# Mutating an antibody Fv against a Vibrio carboxymuconolactone decarboxylase family protein

The target, a carboxymuconolactone decarboxylase family protein from Vibrio: MSWKERELATIAALANMNGVNSQLQAHYLIAMKNGVTPTQLKNFIDVMREECGEHIALNAADVLNTVLN

The starting Fv, with heavy and light chains each numbered sequentially: VH: QVQLLESGGKLVKPGGSLRLSCAASGFTISNSVIIWIRQAPGKGLEWISYIDLQIDLIIYADSLMGRFTISRDNAKNSLYLQMNSLRTEDTAVYYCARAELVIFPNGFPYRRIAHWGQGTLVTVSS VL: DIVMTQSPLSLPVTPGEPASISCRSSQSLVFQQGYNRFEWYLQKPGQSPQLLIYLASNRFSGVPDRFSGSGSGTDFTLKISRVEAEDAGVYYCMQFFERPFTFGGGTKVEIK

In silico complex, binder last:
């Protein structure tokens, strides 16, 4: 499993957990610093929508917006 | 002051096409979330699309069956709703609205639909 | 789809009296940390909708404190402690939990 795949798996796990948005923020920043693009994160949020539900995906997108400024 | 202005609504025949505009002032549309909502005459509200322009995330109501698409012009601070294969049931006032981000002290972010345009009337009739 | 059911459909109220509008969702709207992804809107005659309450109980900026929202899960209530003439219009509830995002059918508040 590539480092990008491990980081996205961590982001998915955090997005499904209650009360860990600060950790989710940090892992978005780590992923982007290490070469994951905002477009790749958007596509991953779309996967989370289909697998986990809209409310999970909306929160994940809102946290990403706070990171992108 | 934050404002949205819809335009482009007019009478079109069934099967026709129409492009609506949502022009923003007082904020930058390219890093915003915009929502399209319509209201048939004398009826309630129906969600059409949710657009996060900052990450290019676009969600459409499945009931539209792919007939509507979103595009943008950042230089004009504007968003467009392209409506194709129009039907009489698409007759409505179309609103664009801005979903403002609020961050609670505990770090929870939320989008509230805080700013609505005046609406533009689309009539689909023979 | 999440069905949002409002009652009553029509509510005539005398100025100064309280008003209560209920909205029931067909499934729970509870999200992280106990937040409900649920909103109340008012559409005054001839105007676009305006936000009153977000996350079930938070008043939007500029909304008078006579408006209060309560409820959790599937049952939500909007209360107006002393109705004023400017409060006339159609009140809509809305869920922002799952697509399609859906509105209630509306409650028409009329001032007598």
């Amino acid at each position: 499993m590539s480092w990008k795949e491990r980081e996205l798996a961590t982001i998915a796990a955090l997005a499904n957990m209650n009360g860990v948005n600060s950790q989710l923020q940090a892992h978005y920043l780590i992923a982007m610093k290490n070469g994951v693009t905002p477009t790749q994160l958007k596509n991953f949020i779309d996967v989370m929508r289909e697998e986990c539900g809209e409310h999970i995906a909306l929160n994940a997108a809102d946290v990403l917006n706070t990171v992108l400024n | 002051q934050v404002q949205l202005l819809e335009s482009g609504g007019k009478l079109v025949k069934p099967g026709g096409s129409l492009r609506l505009s949502c022009a923003a002032s007082g904020f930058t549309i390219s890093n915003s979330v915009i929502i399209w909502i319509r209201q048939a005459p004398g009826k309630g509200l129906e969600w059409i699309s949710y657009i996060d322009l900052q990450i290019d995330l676009i969600i459409y109501a499945d009931s539209l069956m792919g007939r509507f698409t979103i595009s943008r012009d950042n230089a004009k601070n504007s968003l467009y709703l392209q409506m194709n294969s129009l039907r009489t049931e698409d007759t409505a006032v179309y609103y664009c609205a801005r979903a403002e981000l609020v961050i609670f002290p505990n770090g929870f972010p939320y989008r509230r639909i805080a700013h609505w345009g005046q609406g533009t009337l689309v009539t689909v009739s023979s | 789809d999440i069905v949002m059911t409002q009652s009553p459909l029509s509510l005539p109220v005398t100025p100064g009296e309280p008003a209560s509008i209920s909205c029931r969702s067909s499934q729970s709207l509870v999200f992280q940390q106990g937040y409900n992804r649920f909103e109340w809107y008012l559409q005054k005659p001839g105007q676009s909708p305006q936000l009153l309450i977000y996350l079930a109980s938070n008043r939007f900026s500029g909304v008078p404190d006579r408006f209060s929202g309560s409820g959790s899960g599937t049952d939500f209530t909007l209360k107006i402690s002393r109705v004023e003439a400017e409060d006339a219009g159609v009140y809509y509830c809305m869920q922002f939990f799952e697509r399609p995002f859906t509105f209630g059918g509306g409650t028409k508040v009329e001032i007598k």

All structures and effects described here are computed predictions for the binding interface, not measurements.

1. Heavy D52G has a strongly negative predicted effect relative to the starting design, which serves as the first reference. In CDR-H2, the aspartate hydrogen-bonds to N65 on a target helix. Glycine removes that polar group and gives the backbone more freedom, and the complex can no longer be modelled with confidence. The aspartate probably anchors the loop, shapes it, or both.

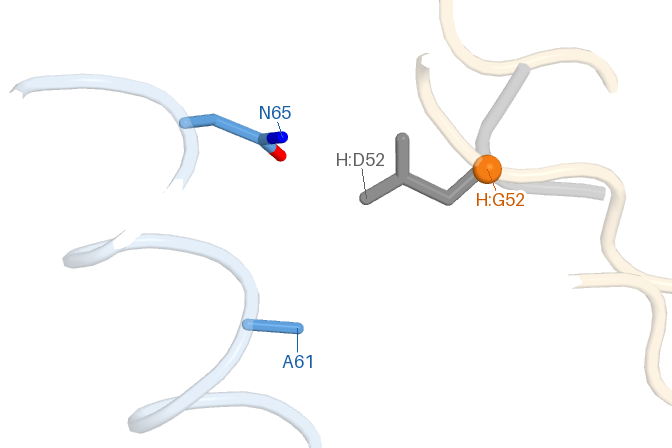
Heavy D52G is overlaid on the reference pose near target A61 and N65, with the old side chain in gray, the new one in orange and target residues in blue. These views use one predicted model apiece and draw its polar contacts as dashes; the text follows the consensus of the predictions, so the two can differ.

2. Light E98G leaves predicted affinity essentially unchanged, and the reference stays. This CDR-L3 glutamate lies against target G53 and E54 and hydrogen-bonds to the E54 backbone and to H55. Glycine retains only a faint contact with E54. The lost bonds apparently bring little net benefit, perhaps because they are offset by the cost of holding one acidic residue beside another.

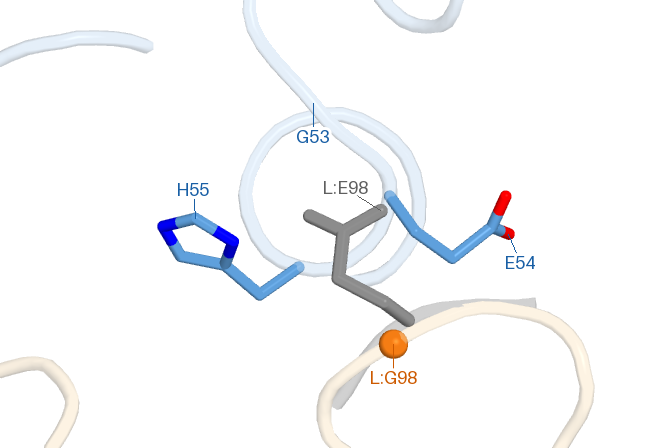
Light E98G is shown with target G53, E54 and H55.

3. Light E98K is expected to hurt, and it is set aside. Lysine might seem a natural partner for target E54, yet the glutamate's contacts give way to an uncertain binding mode. Since glycine is tolerated, the likely trouble is what lysine adds: a long, positively charged side chain near target H55 and next to light R99.

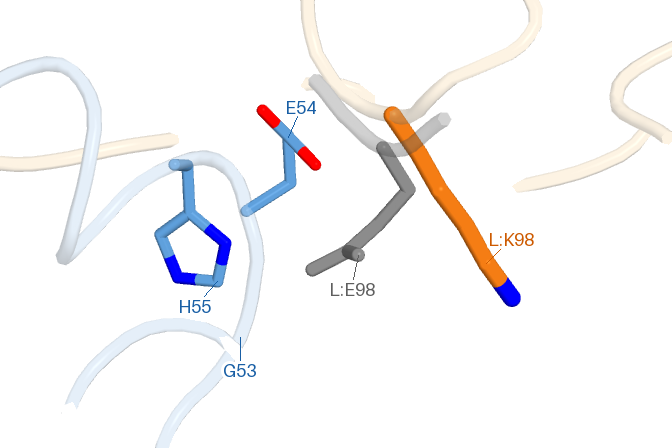
Light E98K is shown beside target G53, E54 and H55.

4. With light R37K, predicted affinity falls sharply. The CDR-L1 arginine rests against target L58, whereas the lysine design has no reliable placement on the target. Both residues are positive, so the difference may lie in arginine's reach and flat guanidinium group, which can cover a nonpolar surface or support neighbouring loops. Arginine is retained.

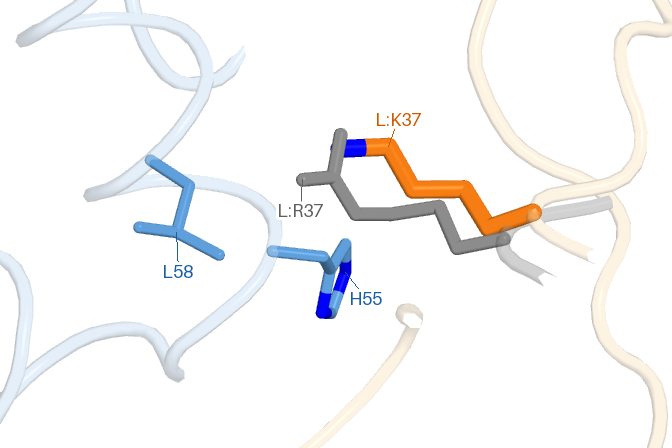
Light R37K appears with target H55 and L58.

5. Heavy L57T has a positive predicted effect and becomes the reference. The CDR-H2 leucine leans on target K42 and I45, while threonine only grazes K42, D46 and R49. A small polar side chain may suit this charged stretch of helix better. Across the interface, light Q32 gains a hydrogen bond to the backbone of target G19 and light Q33 settles against that glycine, so the benefit could also come from a shift in how the Fv sits.

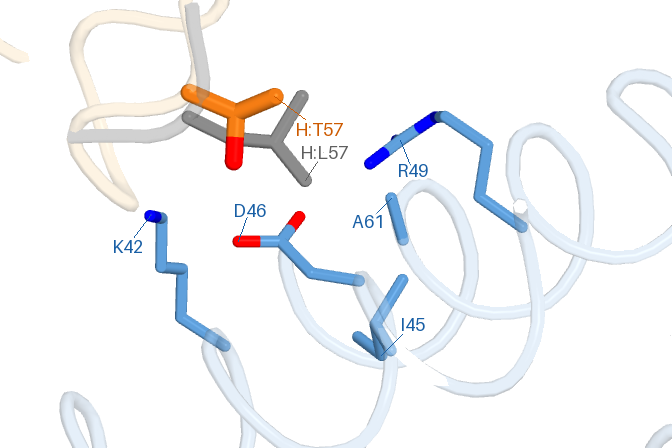
Heavy L57T is shown among target K42, I45, D46, R49 and A61.

6. Heavy G107N raises predicted affinity substantially and is carried forward in the new reference. The CDR-H3 glycine scarcely reaches target N21. Asparagine lies against N21, forms a backbone hydrogen bond with it and also hydrogen-bonds to target Q25. An amide, able both to donate and to accept hydrogen bonds, plausibly suits this polar patch, and replacing glycine may steady the loop. Light R99 also closes against target E54, while heavy Q54 and I103 lose their contacts with target L68 and T66, respectively.

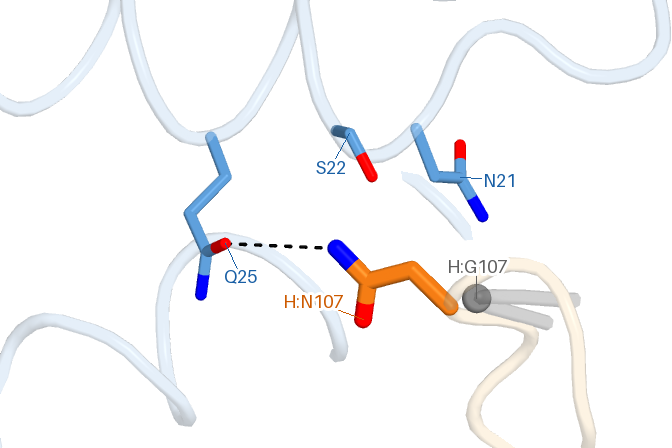
Heavy G107N is shown with target N21, S22 and Q25.

7. Heavy I55E/Y110N, together with light F31T, has a large negative predicted effect and is dropped. In the reference, heavy I55 contacts target K42 and A61, heavy Y110 brushes D62, and light F31 sits against H55 and N59. The mutations replace nonpolar or aromatic side chains with polar ones in CDR-H2, CDR-H3 and CDR-L1, and no dependable complex emerges. Lost packing is a reasonable explanation, but the effect cannot be assigned to any one mutation.

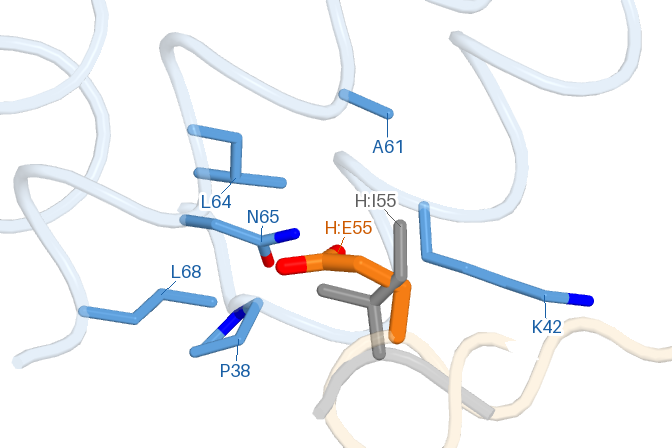
Heavy I55E is overlaid on the reference pose, with target residues including K42, A61, L64 and N65.

8. Heavy P109V is expected to hurt considerably, so the reference stands. The CDR-H3 proline touches target D62 and V63, and valine keeps only D62. Nearby, heavy N107 loses its packing against N21 and its hydrogen bond to Q25. Heavy Q54 gives up a bond to the target N65 backbone but regains L68, heavy I103 returns to T66, and heavy R111 lies closer against D62. Proline restricts backbone geometry, and this pattern suggests that, with its present neighbours, it helps set the loop's shape.

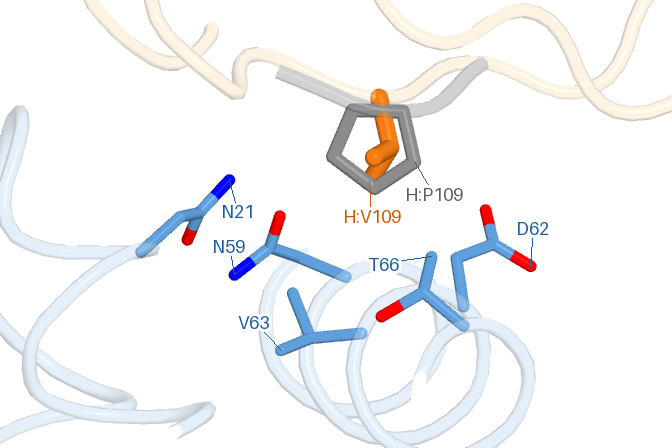
Heavy P109V is shown with target N21, N59, D62, V63 and T66.

9. Light F97S lowers predicted affinity and is not kept. This CDR-L3 position forms a backbone-to-backbone hydrogen bond with target H55, which serine preserves. What disappears is the contact between the phenylalanine ring and the histidine. The comparison suggests that covering H55 with a large side chain adds something the hydrogen bond alone cannot supply.

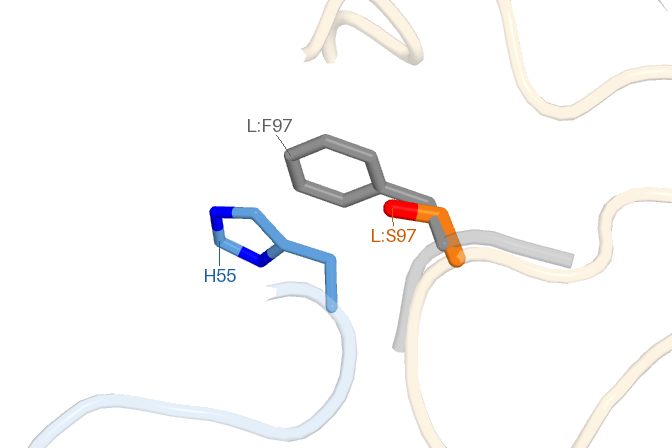
Light F97S is shown next to target H55.

10. For heavy R111K, the predicted effect is strongly negative. The CDR-H3 arginine forms a salt bridge with target D62, and with lysine the model finds no convincing way to bind. Positive charge alone is evidently insufficient. Arginine reaches farther and can engage both oxygens of a carboxylate, a geometry this site probably depends on. The reference keeps it.

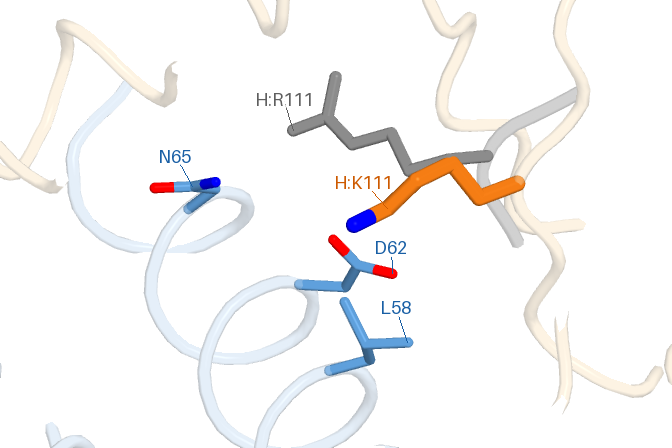
Heavy R111K is overlaid on the reference pose near target L58, D62 and N65.

11. Light Q32S is expected to weaken binding, and glutamine stays. From CDR-L1, the glutamine hydrogen-bonds to the backbone of target M17 and G19 and lies against N18. Serine keeps only the G19 bond. Light Q33 also loses its backbone hydrogen bond to N18, and light R99 ends up near the like charge of target R49. Serine appears too short to span this target loop as the longer amide does.

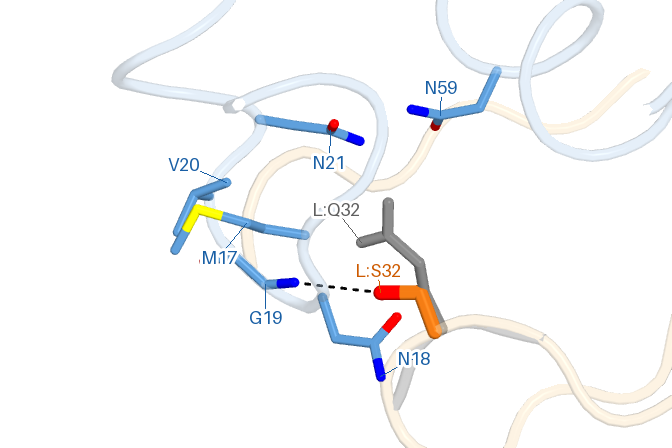
Light Q32S is shown with target residues including M17, N18 and G19.

12. Predicted affinity falls steeply when heavy Y110F is combined with light R37T/R99K, and the design is discarded. In the reference, heavy Y110 makes only a glancing contact with target D62, light R37 covers L58, and light R99 lies along R49 and E54 while forming salt bridges to E50 and E54. The mutant's binding mode is unresolved. Losing R37 may be enough, given design 4, so the result says little about Y110F or R99K individually.

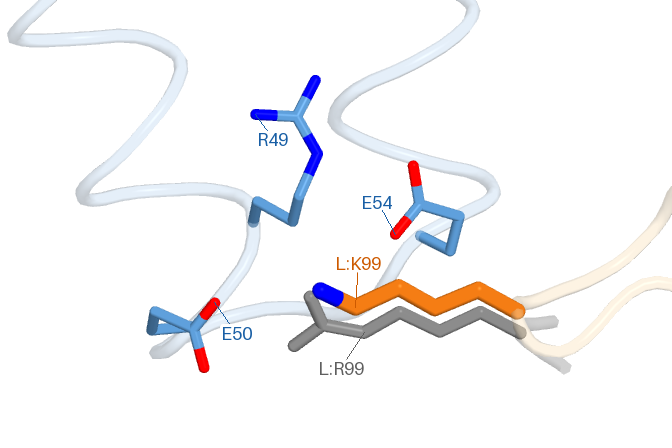
Light R99K is overlaid on the reference pose beside target R49, E50 and E54.

13. Heavy F108L/P109V/R112P is expected to help, and this design becomes the reference. All the mutations lie in CDR-H3. F108 lightly touches target N21 and N59, and leucine keeps only the slight N21 contact. V109 again holds D62 but loses V63, and position 112 has no lasting target contact as either arginine or proline. The surrounding changes repeat those of design 8, including the loss of the bond between heavy N107 and target Q25 and the renewed contacts with T66 and L68. The contacts therefore do not explain the opposite outcome. Leucine or the new proline may let the loop accommodate valine, but only the combination can be credited.

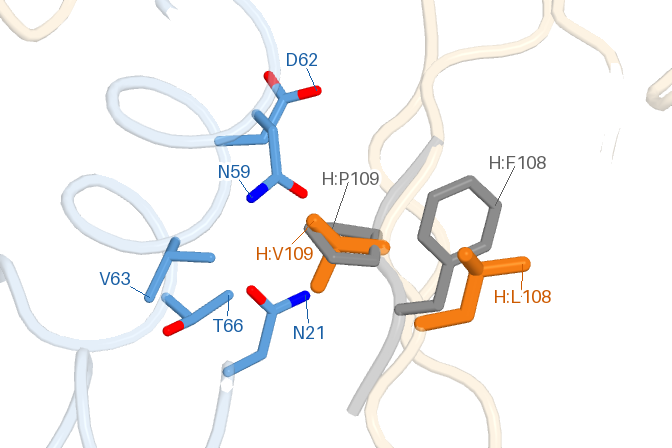
Heavy P109V and F108L are shown with target N21, N59, D62, V63 and T66.

14. Heavy Q54F/R111H with light E98G has a markedly negative predicted effect and is not adopted. In CDR-H2, phenylalanine keeps the glutamine's contacts with target N65 and L68 and adds N69. Histidine still touches target D62, but a hydrogen bond replaces the salt bridge. Light G98 again leaves only a trace of contact with target E54. Elsewhere, heavy N107 gains a hydrogen bond to target S22 and light F31 meets H55. Because E98G was neutral in design 2 and R111K was damaging in design 10, the shorter, mostly uncharged histidine is the leading suspect, although Q54F may contribute.

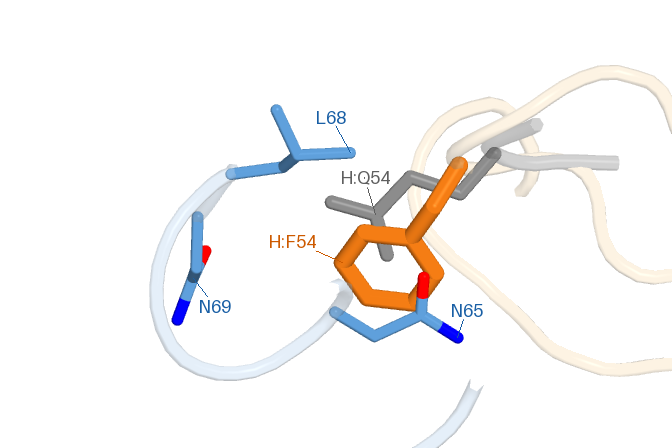
Heavy Q54F is shown against target N65, L68 and N69.

15. Heavy R111S brings a large fall in predicted affinity, leaving the reference in place. Arginine both lies against target D62 and pairs with its charge. Serine has neither the length nor the charge to do the same, and the modelled complex becomes unreliable. Together with the lysine and histidine designs, this points to a specific need for arginine.

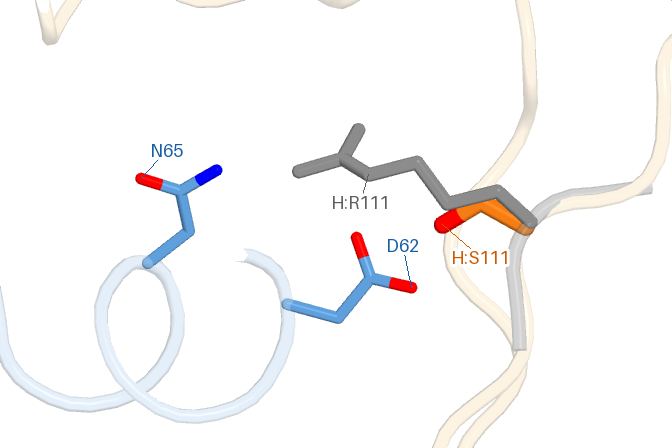
Heavy R111S is overlaid on the reference pose near target D62 and N65.

The best design overall is design 13, which carries heavy L57T/G107N/F108L/P109V/R112P and the original light chain. Its interface is confidently modelled, and its predicted affinity is far above that of the starting design.

Its sequence: VH: QVQLLESGGKLVKPGGSLRLSCAASGFTISNSVIIWIRQAPGKGLEWISYIDLQIDTIIYADSLMGRFTISRDNAKNSLYLQMNSLRTEDTAVYYCARAELVIFPNNLVYRPIAHWGQGTLVTVSS VL: DIVMTQSPLSLPVTPGEPASISCRSSQSLVFQQGYNRFEWYLQKPGQSPQLLIYLASNRFSGVPDRFSGSGSGTDFTLKISRVEAEDAGVYYCMQFFERPFTFGGGTKVEIK

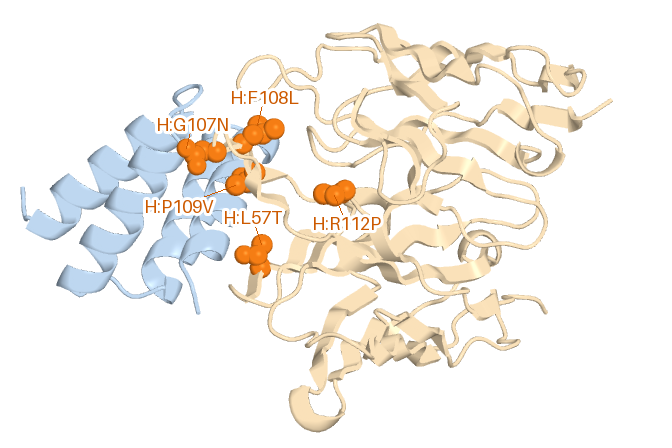
The whole final complex is shown with the target in pale blue, the Fv in pale orange and the side chains that differ from the start as orange spheres.

The predictions favor a binder that grips the target's helical face from H55 to N65 with well-matched side chains: arginine at heavy 111 for D62, aspartate at heavy 52 for N65, arginine at light 37 over L58, and an aromatic ring at light 97 against H55. On the target's M17 to N21 stretch, they favor amides, with glutamine at light 32 reaching the backbone and asparagine at heavy 107 meeting N21. Near target K42, D46 and R49, threonine at heavy 57 is preferred to leucine. Light R99 keeps its salt bridges to target E50 and E54 in the best design, though its contribution is not isolated.

The predictions disfavor shortening these anchoring side chains or treating lysine as a substitute for arginine at heavy 111 or light 37. Light 98 can lose its side chain in the starting design, but lysine is unwelcome there. Valine at heavy 109 is favored only alongside F108L and R112P, so this part of CDR-H3 is best judged as a unit.